# Substitutions in an antibody Fv against a molybdopterin synthase sulfur carrier subunit

A glycine at the very tip of the chain is the signature of this target, the molybdopterin synthase sulfur carrier subunit from Planctomycetota: in this family, it carries sulfur for molybdenum cofactor synthesis. The binder was an antibody Fv. All structures and binding effects described here were computed, and none was measured.

Target: MKTAVKLFALARQLAGQDEIQVDLPPGATVAQLRSAVSEQYPALAELASRSLFAVDANYATDQTPVPPSAVLACIPPVSGG

Starting Fv: VH: QVQLQQPGAELVKPGASVKLSCKASGYTFTEYFMNWVKQRPGQGLEWIGNIETYLGITNYNERFKSKATLTVDTSSSTAYMQLSSLTSDDSAVYYCARVDDLLLAMAYWGQGTLVTVSA VL: EIVMTQAAPSVPVTPGESVSISCRSSKSLSLLEGYNLLYWFLQRPGQSPQLLIYRASKRASGVPDRFSGSGSGTAFTLRISRVEAEDVGVYYCLQDSLGRLTFGAGTKLELK

A model of the two together, with the target as the first chain:
């Protein structure tokens, strides 16, 4: 299932786009989202390991579940926060 | 061209709250974080925190978590910082600053708001 | 928390001299190979801070080439060749790592 992830700062520059589509299994966690971003977008692989993810406007941990239709963001450390 | 407009000064009483504004123009407000920085007279720069303006995601310096609250109004392209329970230690210039997308660095600064906490 | 140390609070200089300003971090600021999350700012008297250097070594637009940055990891240097009167002010390093920003305490460049 395709899930949209909004990109910021260096992630946006490396991907060349403001948003990516990532295949995630149902019931995935942010840890699996991080892995999927790294695998499906190799240009982001190293940065994804050092970025924070947000789920519905809240910073998440790797254990946070990704609900269906969640608003997802990848926030690298270089975005000024 | 990018501009960040801040009021020049605020005079407030101890124990009160103040809400500082930073009105942005010349760019798409919701595409960038807004940072806030404190500078007491004759002293250095301290990062307070920032806010991601589209989703409202906030990130605070631990020393300011109980003092500052960052919000945005996307309809007016304005970022806000509320400072609570003001003391003389809060008397300072407060800047807003934005990252340049190409440089990924804080290239755009407001002129700062001088907050004076006085009885 | 990453601690940023600028050991010299001030540096006196005669116009035309070259000077170096040091900044150290408690943890590596390397994000990717060749990409250090270290920035330099100048604040002239009565003005907002001005970005001088990003990525430890790149000059911002409009910054004269007499300013150069170097270093990587935990140790960084801003060099100012042929100092001019307009270079007077306070120089701050800034790190932007782990979603948290930290300024150094500043180094004041003063004419002697």
């Amino acid at each position: 299932m395709k899930t949209a992830v909004k990109l910021f700062a260096l992630a946006r520059q490396l991907a060349g786009q403001d948003e990516i589509q990532v295949d995630l299994p149902p019931g995935a966690t942010v840890a699996q989202l991080r892995s999927a971003v790294s695998e499906q977008y190799p240009a982001l692989a190293e940065l994804a390991s050092r970025s924070l993810f947000a789920v519905d406007a809240n910073y998440a941990t790797d254990q946070t579940p990704v609900p269906p239709s969640a608003v997802l963001a990848c926030i690298p450390p270089v975005s000024g926060g | 061209q990018v501009q960040l407009q801040q009021p020049g000064a605020e005079l407030v009483k101890p124990g009160a709250s103040v809400k500082l504004s930073c009105k942005a123009s010349g760019y798409t407000f919701t595409e960038y974080f807004m940072n806030w920085v404190k500078q007491r007279p004759g002293q250095g720069l301290e990062w307070i925190g920032n806010i991601e303006t589209y989703l409202g995601i906030t990130n605070y310096n631990e020393r300011f978590k109980s003092k500052a609250t960052l919000t945005v109004d996307t309809s007016s392209s304005t970022a806000y910082m509320q400072l609570s329970s003001l003391t003389s230690d809060d008397s300072a210039v407060y800047y807003c600053a934005r990252v340049d997308d190409l440089l990924l660095a804080m290239a755009y600064w407001g002129q700062g708001t001088l907050v004076t906490v006085s009885a | 928390e990453i601690v940023m140390t600028q050991a010299a609070p001030s540096v006196p200089v005669t116009p035309g001299e070259s000077v170096s300003i040091s900044c150290r971090s408690s943890k590596s600021l390397s994000l990717l190979e060749g990409y250090n999350l270290l920035y330099w700012f100048l604040q002239r008297p009565g003005q907002s801070p001005q970005l001088l250097i990003y990525r430890a070594s790149k000059r911002a637009s409009g910054v004269p080439d007499r300013f150069s940055g170097s270093g990587s990891g935990t140790a960084f240097t801003l060099r100012i060749s042929r100092v001019e009167a307009e270079d007077v002010g306070v120089y701050y390093c800034l790190q932007d790592s782990l979603g948290r920003l930290t300024f150094g305490a500043g180094t004041k460049l003063e004419l002697k």

Binder residues are marked VH or VL and numbered sequentially along each chain; residues without a chain label belong to the target. Each design was built on and compared with the current lead, initially the starting Fv.

## 1. VH F33N

VH F33, in CDR-H1, rested against the target's F8, I75 and S79. With asparagine there, the Fv was predicted to bind worse, and no reliable pose emerged. A small polar amide probably could not cover this largely nonpolar patch as the ring had.

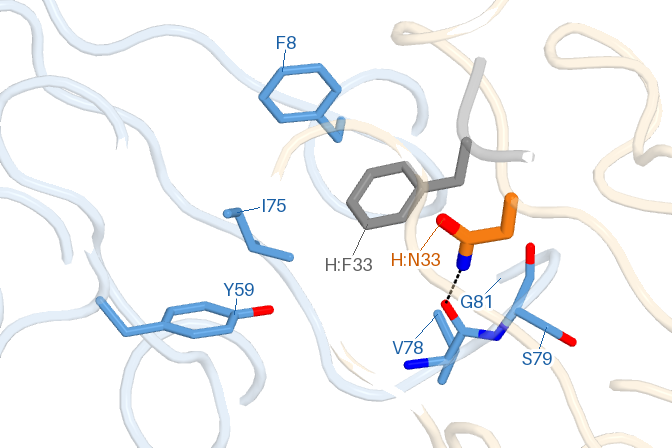
VH F33N near the target's F8, I75 and S79, with the old side chain gray, the new one orange and target residues blue. Throughout, dashed lines are the polar contacts of just the one model drawn; the text counts only contacts that most of the models share.

## 2. VL D96L

In CDR-L3, VL D96 touched V78 and G80 in the target's tail and hydrogen-bonded to the G80 backbone. Leucine was expected to hurt, and the complex could not be modelled with confidence. Leucine is similar in size, but its side chain cannot hydrogen-bond, which may explain the loss.

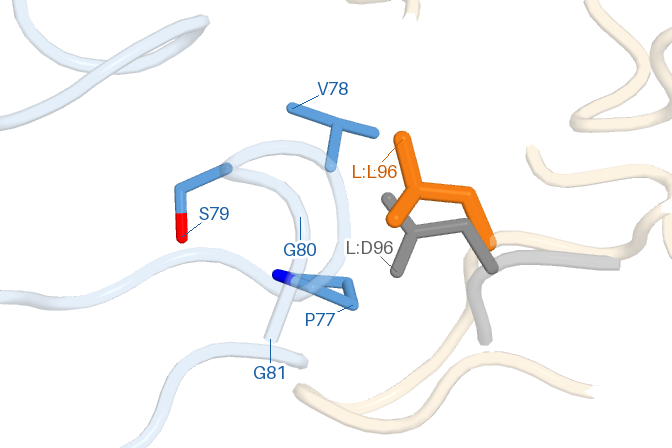
VL D96L, laid onto the earlier pose, beside target residues P77 to G81.

## 3. VH N50E + VH L104N

VH N50 in CDR-H2 hydrogen-bonded to the G80 backbone, while VH L104 in CDR-H3 lay against A9, L10, Q13 and V78. Predicted binding was worse, with an uncertain pose. Either a charge near the tail or a lost hydrophobic contact could have been responsible.

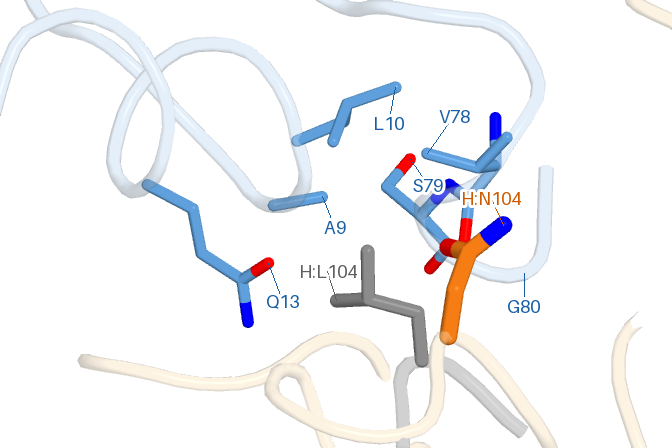
VH L104N, laid onto the earlier pose, near the target's A9, L10, Q13 and V78.

## 4. VH T30S + VH F33M

VH T30 only grazed K6, whereas VH F33 met F8, I75 and S79. The pair was expected to hurt and gave no dependable pose. Flexible methionine may be a poor stand-in for a flat ring, though the serine's effect was not separated.

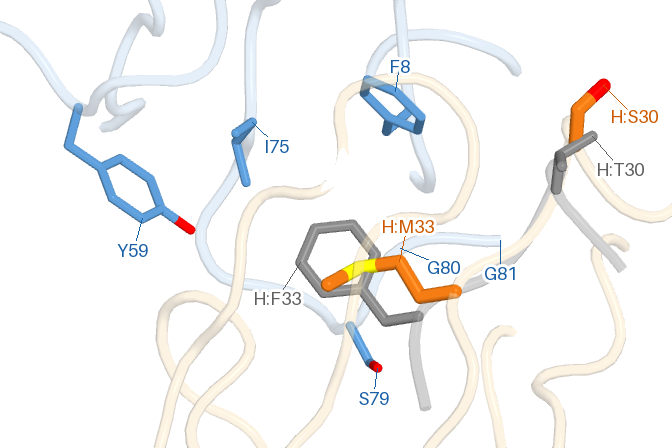
VH T30S + VH F33M, with the target's F8, Y59, I75 and S79 to G81.

## 5. VH F33R

Arginine took the place of the ring facing F8, I75 and S79. This design was predicted to bind worse, and its placement was unresolved. That patch offers no acidic partner, so burying a positive charge there was probably costly.

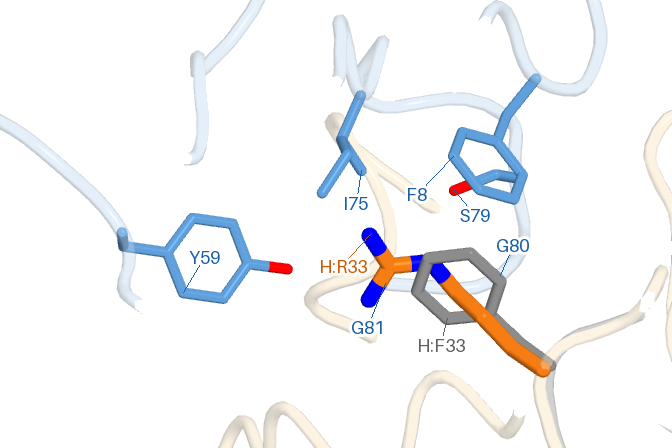
VH F33R, laid onto the earlier pose, near the target's F8, I75 and S79.

## 6. VH N35Y + VL L101A

Both positions bordered G80: VH N35 brushed it and VL L101 packed against it. Together the substitutions were expected to hurt, and no trustworthy pose resulted. Tyrosine might have crowded the tail, or alanine might have left a gap beside it.

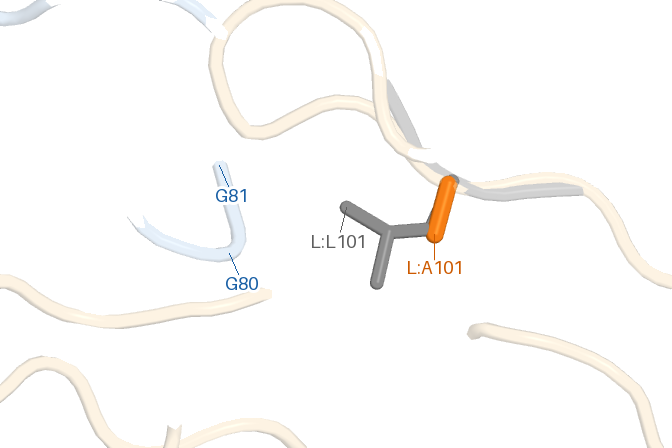
VL L101A, laid onto the earlier pose, beside the target's G80 and G81.

## 7. VH F33Y + VH D101R

This design added a hydroxyl to the ring against F8, I75 and S79, and reversed the charge of VH D101, which had a salt bridge to R12 and a backbone hydrogen bond to Q13. It was predicted to bind worse, without a settled pose. Repulsion from R12 is a plausible cause, so the tyrosine could not be judged alone.

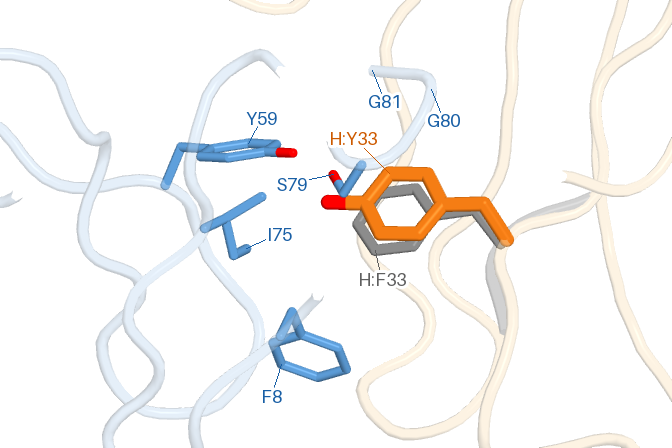
VH F33Y, laid onto the earlier pose, near the target's F8, I75 and S79.

## 8. VH Y54E + VH I57L

In CDR-H2, VH Y54 leaned on K6, and VH I57 on A54, A57 and Y59. The pair was predicted to bind better and became the current lead.

VH E54 formed a salt bridge with K6, and VH L57 added N58 to the old contacts. K6 also gained a salt bridge from VH E52 and a backbone hydrogen bond with VH T30, while VH N50 and VL L101 let go of G80. Charge pairing around the lysine likely helped, although leucine's fit may have contributed too.

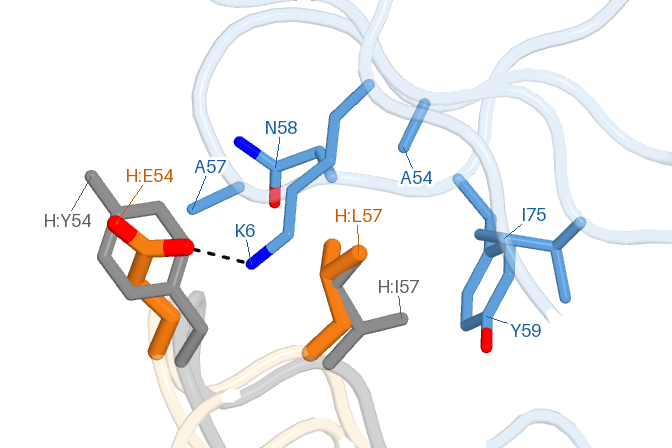
VH Y54E + VH I57L, with the target's K6, A54, A57, N58 and Y59.

## 9. VH L55P + VL L98F

VH L55 sat against V71, and VL L98 lightly touched L52 and P77. The prediction was for far worse binding, with no credible pose. Proline may have distorted CDR-H2, or phenylalanine may have been too bulky for its place in CDR-L3.

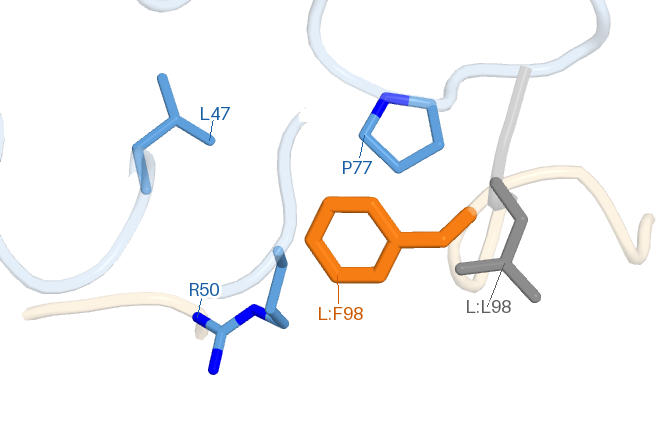
VL L98F near the target's L47, R50 and P77.

## 10. VH L102D + VL L37M

VH L102 made only glancing contact with Q13, and VL L37 in CDR-L1 packed against V78. These substitutions were expected to help, and both were carried forward.

Each new residue kept much the same contact, but a backbone-to-backbone hydrogen bond appeared between VL G99 and P77. The tail may have settled better against VL, though the contacts did not reveal which substitution mattered.

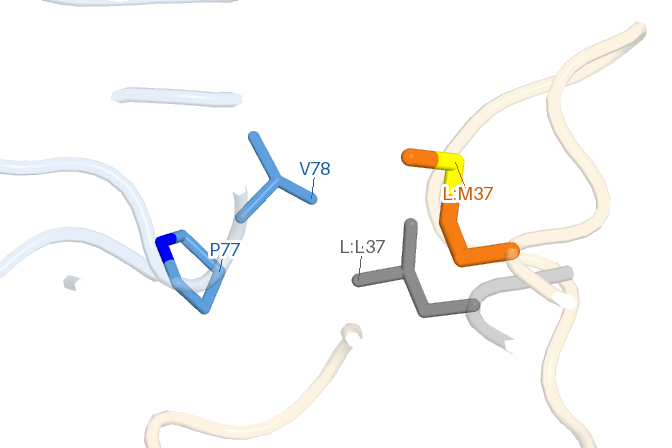
VL L37M beside the target's P77 and V78.

## 11. VH E54D + VL D96E

One acid was shortened and another lengthened. VH E54 had paired with K6; VL D96, in the current lead, touched V78 and S79 and hydrogen-bonded to the S79 backbone. The result was predicted to bind worse and was dropped.

VH D54 kept the salt bridge, and VL E96 added contact with P77 and a hydrogen bond to the V78 backbone. However, the bond between VL G99 and P77 disappeared. The longer acid may have shifted the tail, but neither substitution was tested alone.

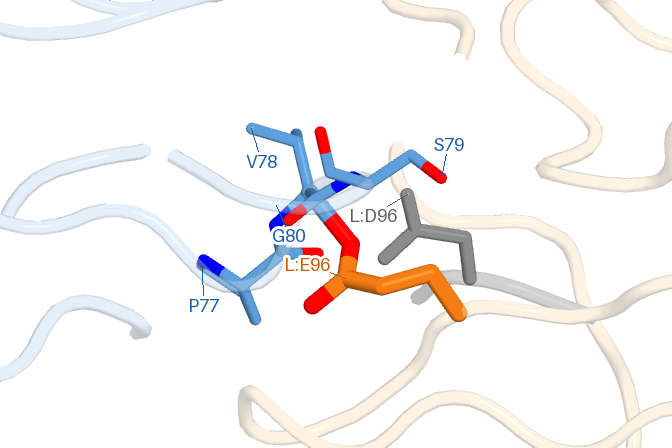
VL D96E alongside target residues P77 to G80.

## 12. VL G99F

VL G99 met the target only through its backbone hydrogen bond with P77. Phenylalanine was expected to help, making this the current lead.

The bond survived, and the ring packed against S51, L52, P76 and P77. As the only substitution, it earned the credit, probably by covering a mostly nonpolar surface that glycine had left open.

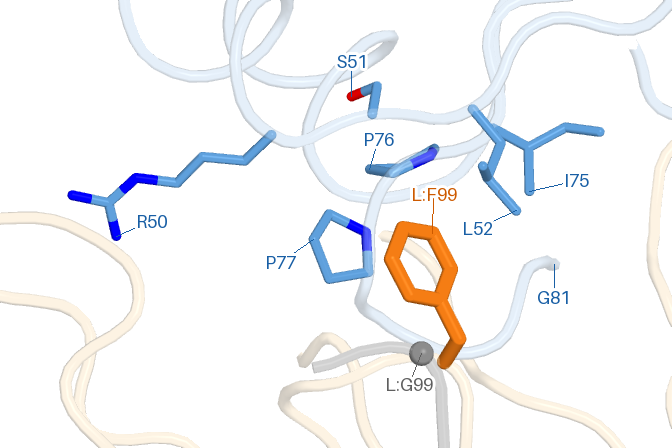
VL G99F among the target's S51, L52, P76 and P77.

## 13. VH E31D + VH A107D

VH E31 had a backbone hydrogen bond with R12 but lay close to the like-charged D18. VH A107 had no stable target contact. The design was predicted to bind better and took over as the current lead.

Neither aspartate touched the target consistently. VH F33 traded F8 and I75 for S79, VH L55 picked up F8, VH N50 hydrogen-bonded to S79, and VH T30 lost its bond with K6. Less repulsion from D18 is one possible reason, but an indirect effect of VH D107 could not be excluded.

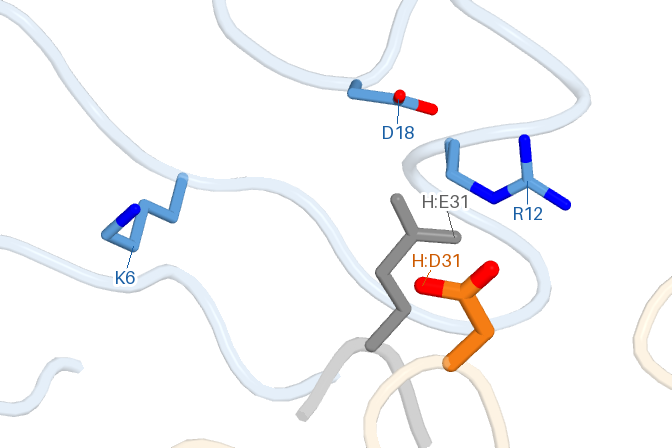
VH E31D, with the target's K6, R12 and D18.

## 14. VL L29V + VL L98S

VL L29 made no lasting target contact, and VL L98 shared a backbone-to-backbone hydrogen bond with P77. Predicted binding was about the same, so the current lead stayed.

VL V29 remained out of contact and VL S98 only skimmed P77, while VL L31 gained contact with P77 and VL D96 bonded to the G81 backbone. These small changes may have balanced out.

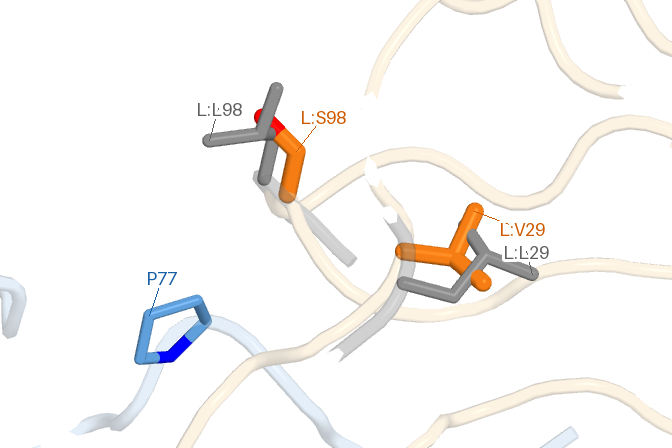
VL L29V + VL L98S, with the target's P77.

## 15. VL S97R + VL F99L

VL S97 lay at the fringe of P77 and V78, while VL F99 covered S51, L52, P76 and P77. This combination was predicted to bind far worse.

VL R97 stayed peripheral. VL L99 kept the backbone bond and contact with L52 and P77, but exchanged S51 and P76 for I75 and V78. VL L31 gained P77 but lost its packing on R50, and VH L104 lost Q13. Removing the ring probably mattered, though arginine may also have disturbed the loop.

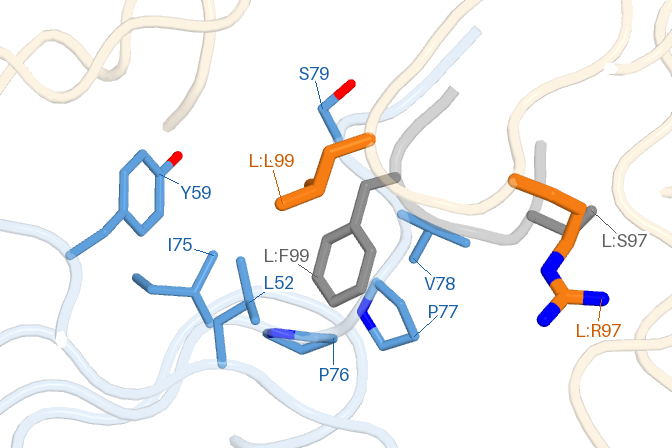
VL S97R + VL F99L, with the target's L52 and I75 to S79.

## 16. VL L98S

Serine alone replaced VL L98, whose backbone bonded to P77. It was expected to make little difference and was not kept.

The bond persisted, VL D96 gained one to the G81 backbone, and VL F99 reached I75. A contact made through the backbone apparently did not need leucine's side chain.

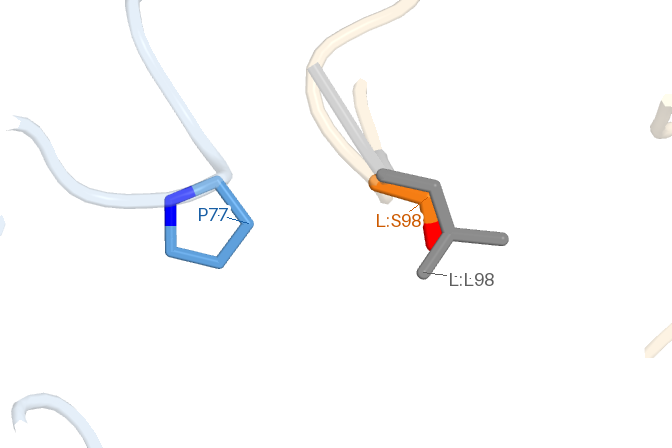
VL L98S beside the target's P77.

## The final design

Design 13 was the best overall, carrying VH E31D + Y54E + I57L + L102D + A107D and VL L37M + G99F. It was predicted to bind far better than the starting Fv, with a confidently modelled interface.

Final Fv: VH: QVQLQQPGAELVKPGASVKLSCKASGYTFTDYFMNWVKQRPGQGLEWIGNIETELGLTNYNERFKSKATLTVDTSSSTAYMQLSSLTSDDSAVYYCARVDDDLLAMDYWGQGTLVTVSA VL: EIVMTQAAPSVPVTPGESVSISCRSSKSLSLLEGYNMLYWFLQRPGQSPQLLIYRASKRASGVPDRFSGSGSGTAFTLRISRVEAEDVGVYYCLQDSLFRLTFGAGTKLELK

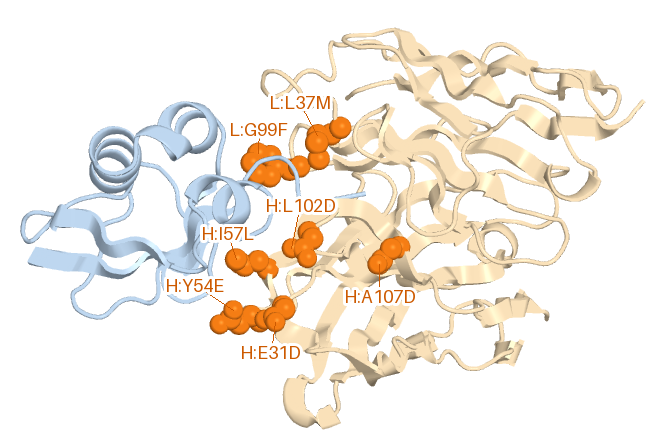
The final complex, with the target pale blue, the binder pale orange and side chains that differ from the start as orange spheres.

## What this target wants from a binder

The predictions favored holding the tail, P77 to G81, with backbone hydrogen bonds and close packing. VL D96 bonded to the S79 and G80 backbone, VH N50 to S79, and VH L104, VH M106 and VL Y39 to G81.

Beside the tail, they favored an aromatic ring at VL 99 over S51, L52, P76 and P77, the one gain traced to a single substitution. Phenylalanine was also preferred at VH 33. Nonpolar side chains covered the other patches: VH L57 around A54 and Y59, VH L104 and VL L31 at L10, and VL M37 at V78. Acids suited the basic residues, with VH E54 facing K6 and VH D101 facing R12.

The clearest things to avoid were asparagine or arginine at VH 33 and leucine at VL 96. Evidence from paired substitutions also argued, less firmly, against a positive charge facing R12, a long acid near D18, proline at VH 55 and extra bulk at VL 97 or VL 98.